The target is a protein from Dethiosulfovibrionaceae annotated as single-strand binding protein/primosomal replication protein n, possibly one domain of it. The site lay across several strands and their neighbouring loops, and the binder was a helical miniprotein of 93 residues.

Target: MERLVNDIYLSGVLHFVKGDTRGENRLGSYFEFSLKREYRDMDGSDRVDYLRMRAFDPEIIRWLEAQEENTPIWVAGELRSSLGSGRIYVLVKKVQVLNQL

Starting binder: MSKKDKKRLKKLEKKVLKKVRKLVEETAKEKGISKKIAEKFFKTLKKAVKEEIEEFKELHKGRKITDEILKEFYHDIMFDMGNMLDEMVEKLQ

All structures and binding outcomes here were predicted in silico, not measured. Each mutant was built on the best design so far, called the reference, and compared with it. Substitutions always refer to the binder.

## Mutant 1

Once E68->R + F79->L + D86->E was introduced, the predicted interaction weakened sharply. All three sit on helix 3. Binder F79 had rested against target V17, E32, F33, S34 and R52, and the smaller leucine no longer reached F33 or S34. Arginine 68 lost its hold on target R26, and glutamate 86 lost the salt bridge to target K18.

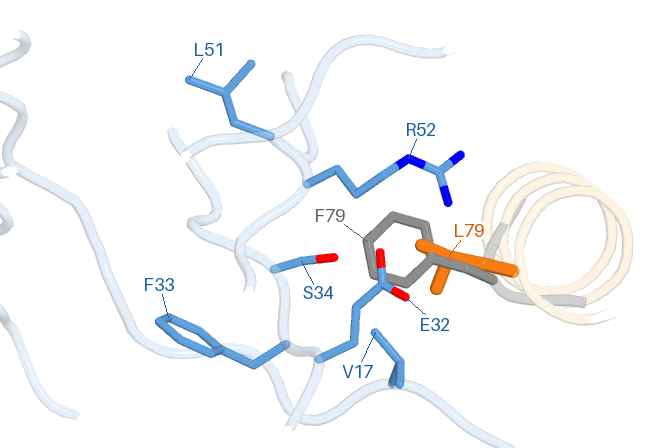
F79->L beside target V17, E32, F33, S34 and R52, with the old side chain gray, the new one orange and target residues blue. Dashes in these pictures mark polar contacts in a single prediction; the text goes by what most predictions agree on, which may be fewer bonds.

## Mutant 2

With E52->M + E68->Q + F73->M in place, the target was predicted to be engaged less well than by the reference. Methionine 52, on helix 2, lay against target R87 but could not keep the salt bridge. Glutamine 68 let go of target R26. Methionine 73 preserved the contacts with target G84 and S85, so the two lost glutamates were the likelier cause.

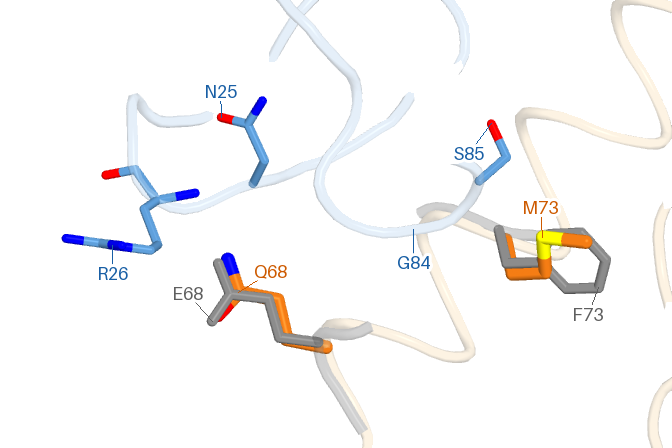
F73->M and E68->Q with target N25, R26, G84 and S85.

## Mutant 3

The binder carrying L59->Y + D80->Y + E90->D had lower computed affinity than the reference. Binder D80 had paired with target R52 and R87, whereas tyrosine only leaned on R87, probably a poor trade beside positive charges. Tyrosine 59 extended its contact from target S85 to G86, and aspartate 90 kept the bonds to target K36 and Y50.

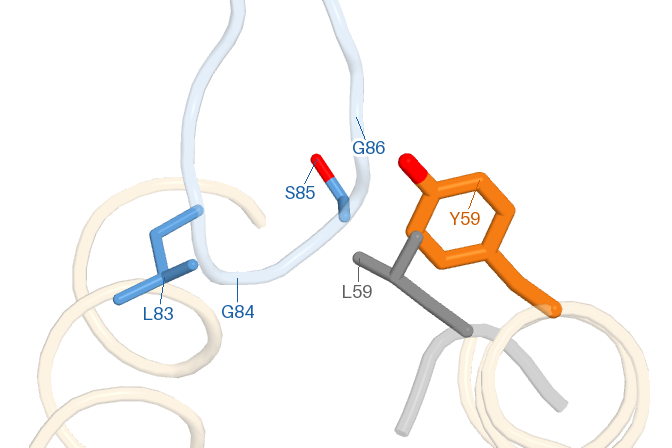
L59->Y along target L83, G84, S85 and G86.

## Mutant 4

Per the model, binding after H60->F + E68->D + D86->N fell steeply. Binder H60, on helix 2, had hydrogen-bonded to the backbone of target L83 and G84, which a phenyl ring cannot do. The shorter aspartate 68 made no lasting contact. Asparagine 86 still bonded to target H15 but gave up K18.

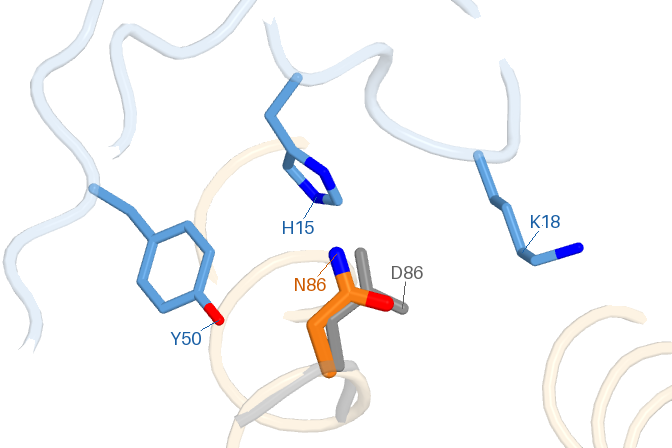
D86->N near target H15, K18 and Y50.

## Mutant 5

For H60->F + I69->F + E90->I, predicted affinity declined heavily. Phenylalanine 60 again removed the backbone hydrogen bonds, though it touched target G84. Phenylalanine 69 only grazed target L83, where isoleucine had packed. Isoleucine 90 could neither pair with target K36 nor bond to Y50.

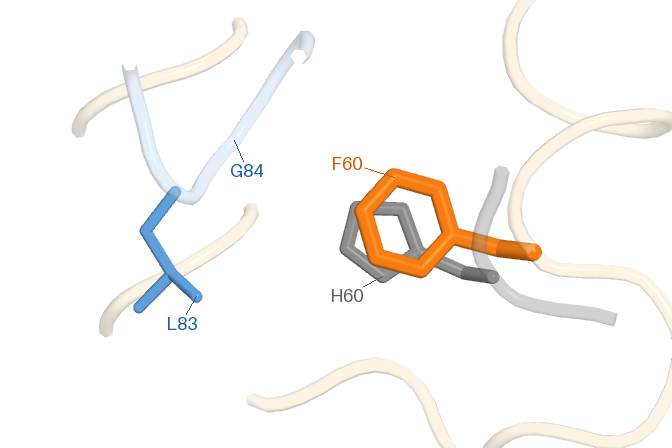
H60->F next to target L83 and G84.

## Mutant 6

Once L23->Y + D86->F + E90->M was introduced, the modelled interaction weakened. Phenylalanine 86 lay against target H15 and Y50 in place of the polar bonds to H15 and K18, and methionine 90 lost steady contact. Tyrosine 23, on helix 1, added target G19 and new salt bridges formed nearby, apparently without covering the loss.

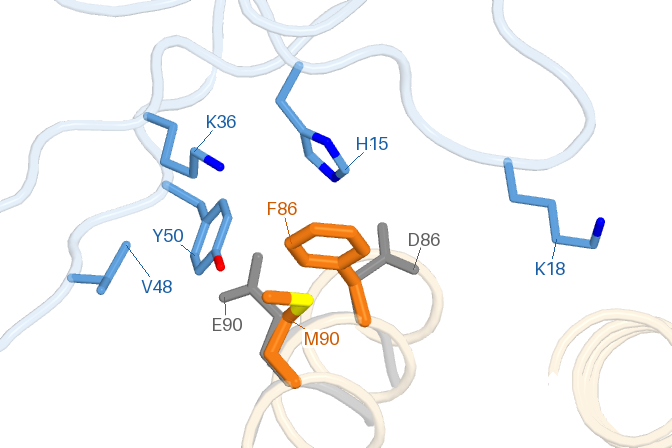
D86->F and E90->M with target H15, K18, K36 and Y50.

## Mutant 7

With L59->I + D76->E in place, the model had the target engaged far less well. Isoleucine 59 kept the contact with target S85. Binder D76 had been a polar hub, pairing with target R52 and R54 and hydrogen-bonding to S82 and S85. The longer glutamate lost R52, and neighbouring binder E72 lost bonds to target S82 and L83. This suggested that length mattered as well as charge.

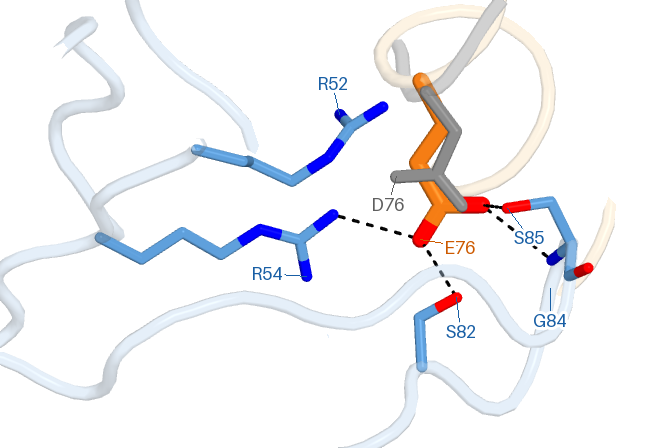
D76->E among target R52, R54, S82 and S85.

## Mutant 8

The E55->L + H60->T + F79->M binder had much lower predicted affinity. Leucine 55 gave up a salt bridge to target R87, and threonine 60 was seemingly too short to bond to the target's L83–G84 backbone. Methionine 79 retained all the ring's partners, so the visible damage lay mainly with helix 2 and its loosened hold near target G84.

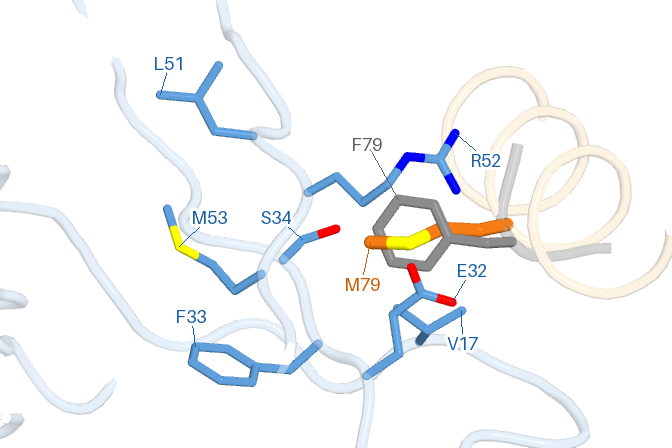
F79->M against target V17, E32, F33, S34 and R52.

## Mutant 9

Computed binding after H60->W + D76->Q + F79->H moved far downward. Neutral glutamine 76 kept a hydrogen bond to target S82 but lost the arginine salt bridges and the bonds to S85. Tryptophan 60 bonded to the backbone of target G84 but no longer L83. Histidine 79 stayed in place and bonded to target S34, leaving position 76 the strongest suspect.

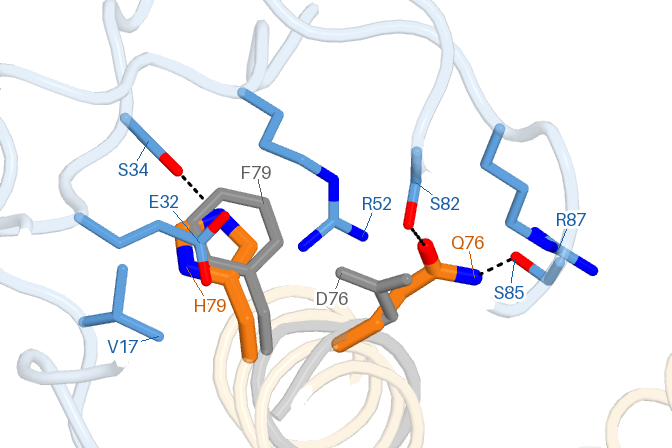
D76->Q and F79->H with target V17, E32, S34, R52, S82 and R87.

## Mutant 10

For K31->E + N83->L + D86->S, predicted affinity improved. The charge reversal gave helix 1 a salt bridge to target K18, while serine 86 traded its predecessor's bonds for one to the K18 backbone. Leucine 83 dropped a hydrogen bond to target S34 and packed between V17 and Y50, a suitably nonpolar spot.

Glutamate 31 may have replaced the charge pairing that earlier substitutions at 86 had lost, although no substitution was tested alone. This mutant became the reference.

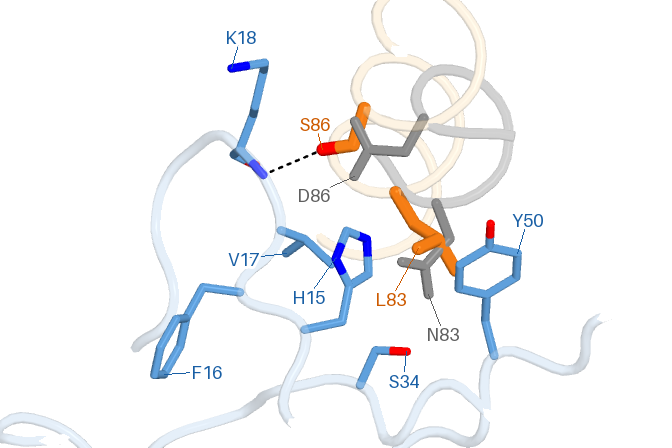
N83->L and D86->S near target H15, V17, K18, S34 and Y50.

## Mutant 11

Once F73->L + E87->I was introduced, the predicted interaction strengthened. Leucine 73 kept target S85 but left G84. Isoleucine 87 lay on target Y50 as glutamate had, perhaps offering the ring a better nonpolar surface. Binder E72 lost its salt bridge to target R54, so the contacts explained the gain only partly. Both substitutions were carried forward.

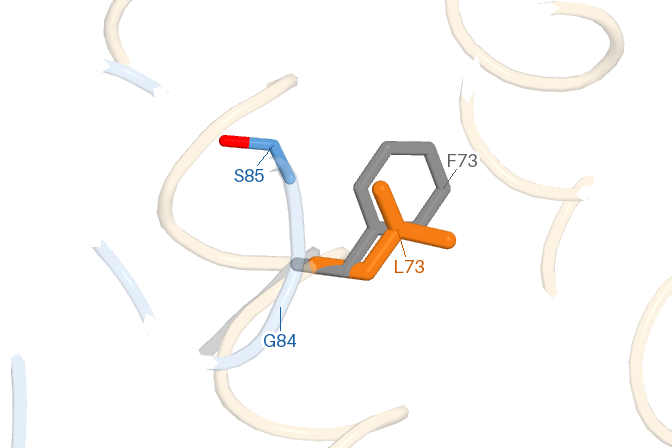
F73->L beside target G84 and S85.

## Mutant 12

With I69->V + D76->G + F79->Q in place, modelled engagement was far poorer than for the reference. Glycine 76 erased the bonds to target R54, S82 and S85, and may also have loosened the helix. Glutamine 79 left target V17, F33 and R52 and turned toward Y30. The smaller valine 69 only brushed target L83.

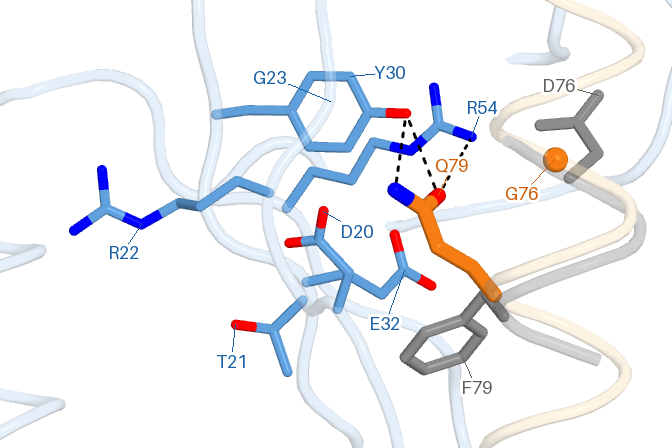
F79->Q and D76->G with target T21, Y30, E32 and R54.

## Mutant 13

The F56->A + L83->Q + I87->Q binder roughly matched the reference in predicted affinity. Alanine 56, on helix 2, lost contact with target G84. Both glutamines stayed on target Y50, and glutamine 83 also kept V17 while bonding to H15 and S34. This patch therefore seemed to accept polar side chains that still packed. The reference was unchanged.

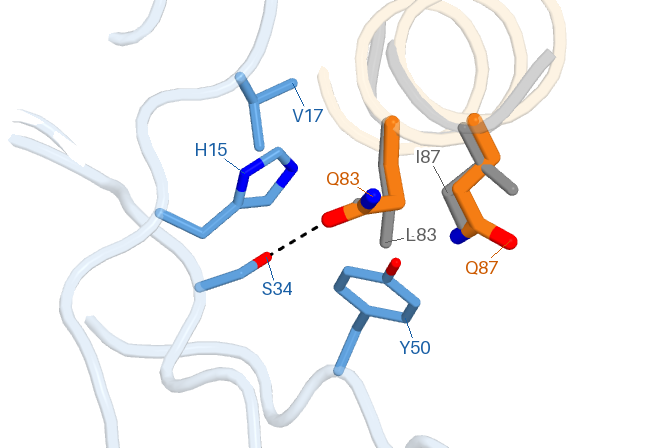
L83->Q and I87->Q near target H15, V17, S34 and Y50.

## Mutant 14

Per the model, binding after E55->A + I69->F + E72->H dropped a long way. Alanine 55 abandoned the salt bridge to target R87. Histidine 72 still touched target N25 and L83 but lost the hydrogen bonds to the L83–G84 backbone, whose amide groups suit a carboxylate. Phenylalanine 69 kept contact with target L83.

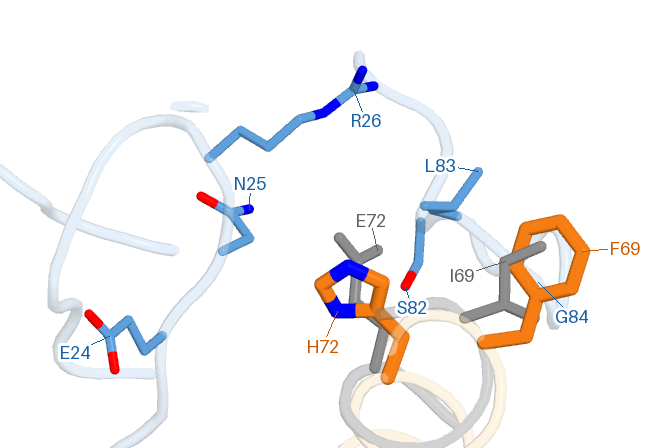
E72->H and I69->F with target N25, S82, L83 and G84.

## Mutant 15

For E72->R + D76->E + G82->I, predicted affinity declined severely. The model could not place the binder reliably, so no new contacts could be read. The substitutions altered both acids that held the target's S82–S85 stretch and added bulk close to target V17 and K18. Any of these might have disrupted the fit.

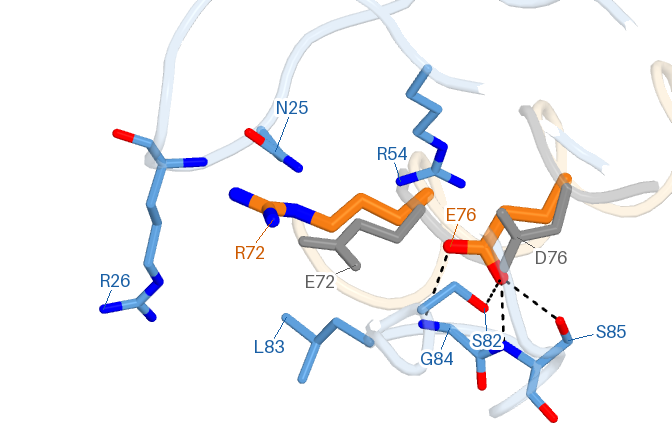
D76->E and E72->R with target N25, R54, S82, L83, G84 and S85.

## Mutant 16

Once D76->F + D80->S was introduced, the computed interaction weakened greatly. Phenylalanine 76 rested on target R52 and R87 without any of the aspartate's polar bonds. Serine 80 kept a hydrogen bond to target R52 in place of salt bridges to R52 and R87. Removing both negative charges probably left the target's arginine cluster poorly matched.

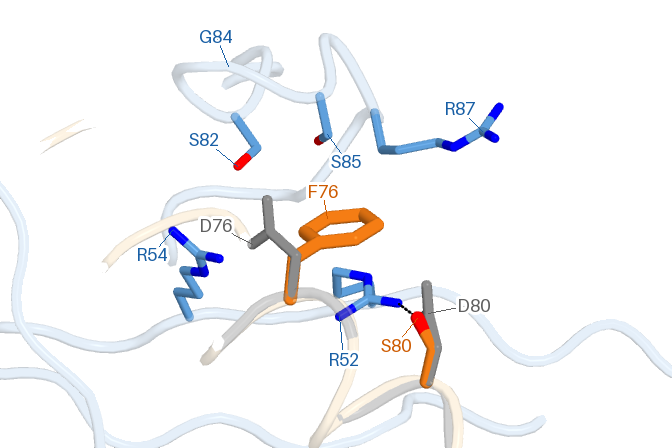
D76->F and D80->S among target R52, R54, S82, S85 and R87.

## Mutant 17

With K47->P + F56->A + M78->R in place, the target was predicted to be engaged better than by the reference. Binder M78 had made no lasting contact, but arginine formed a salt bridge with target D20 and hydrogen bonds to the backbone of D20 and R22. This was the likeliest source of the gain, though it was not isolated. Proline 47, on helix 2, stayed off the interface, and alanine 56 only skimmed target G84. All three were kept.

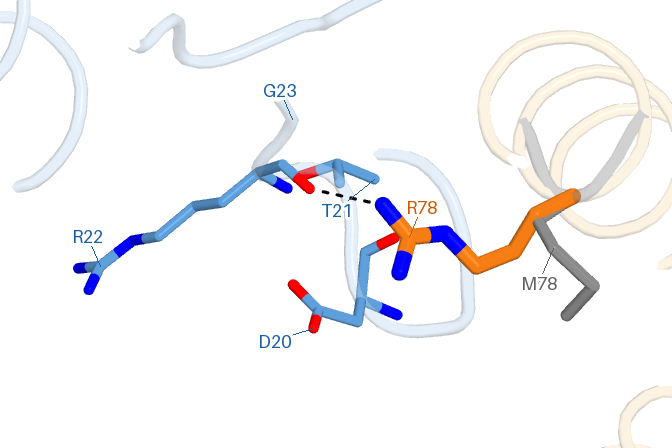
M78->R beside target D20, T21, R22 and G23.

## The resulting design

Mutant 17 was the best overall, with a confidently modelled interface and predicted binding far above that of the start. It carried K31->E + K47->P + F56->A + F73->L + M78->R + N83->L + D86->S + E87->I.

Final binder: MSKKDKKRLKKLEKKVLKKVRKLVEETAKEEGISKKIAEKFFKTLKPAVKEEIEEAKELHKGRKITDEILKELYHDIRFDMGLMLSIMVEKLQ

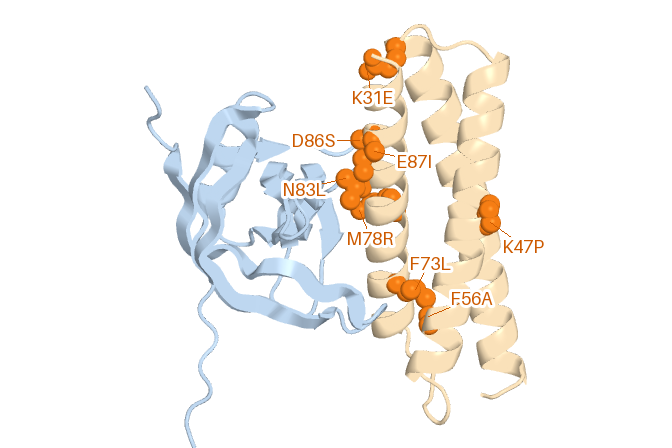
The final complex, with the target pale blue, the binder pale orange and the side chains that differ from the start as orange spheres.

## What the target wants

The predictions favored an acidic centre on the binder: D76 facing target R54, S82 and S85, D80 facing R52 and R87, and E52 and E55 also facing R87. Binder H60 and E72 supplied hydrogen bonds to the target's L83–G84 backbone, with binder I69 packed alongside and E68 at target R26. Binder F79 provided a broad ring over target V17, E32, F33 and R52. Every mutant that changed one of these positions fared worse, although always with other substitutions present.

The gains came around this centre. The model favored an acid at 31 for target K18 together with serine at 86, arginine at 78 for the target's D20 loop, and leucine at 73 on target S85. Near target Y50, leucine and isoleucine at 83 and 87 worked, and glutamines appeared tolerable. The ring at 56 seemed dispensable.

The predictions argued against neutralizing the acids that face the target's arginines, lengthening D76 even to glutamate, replacing the hydrogen-bonding groups at 60 and 72, or making position 90 nonpolar.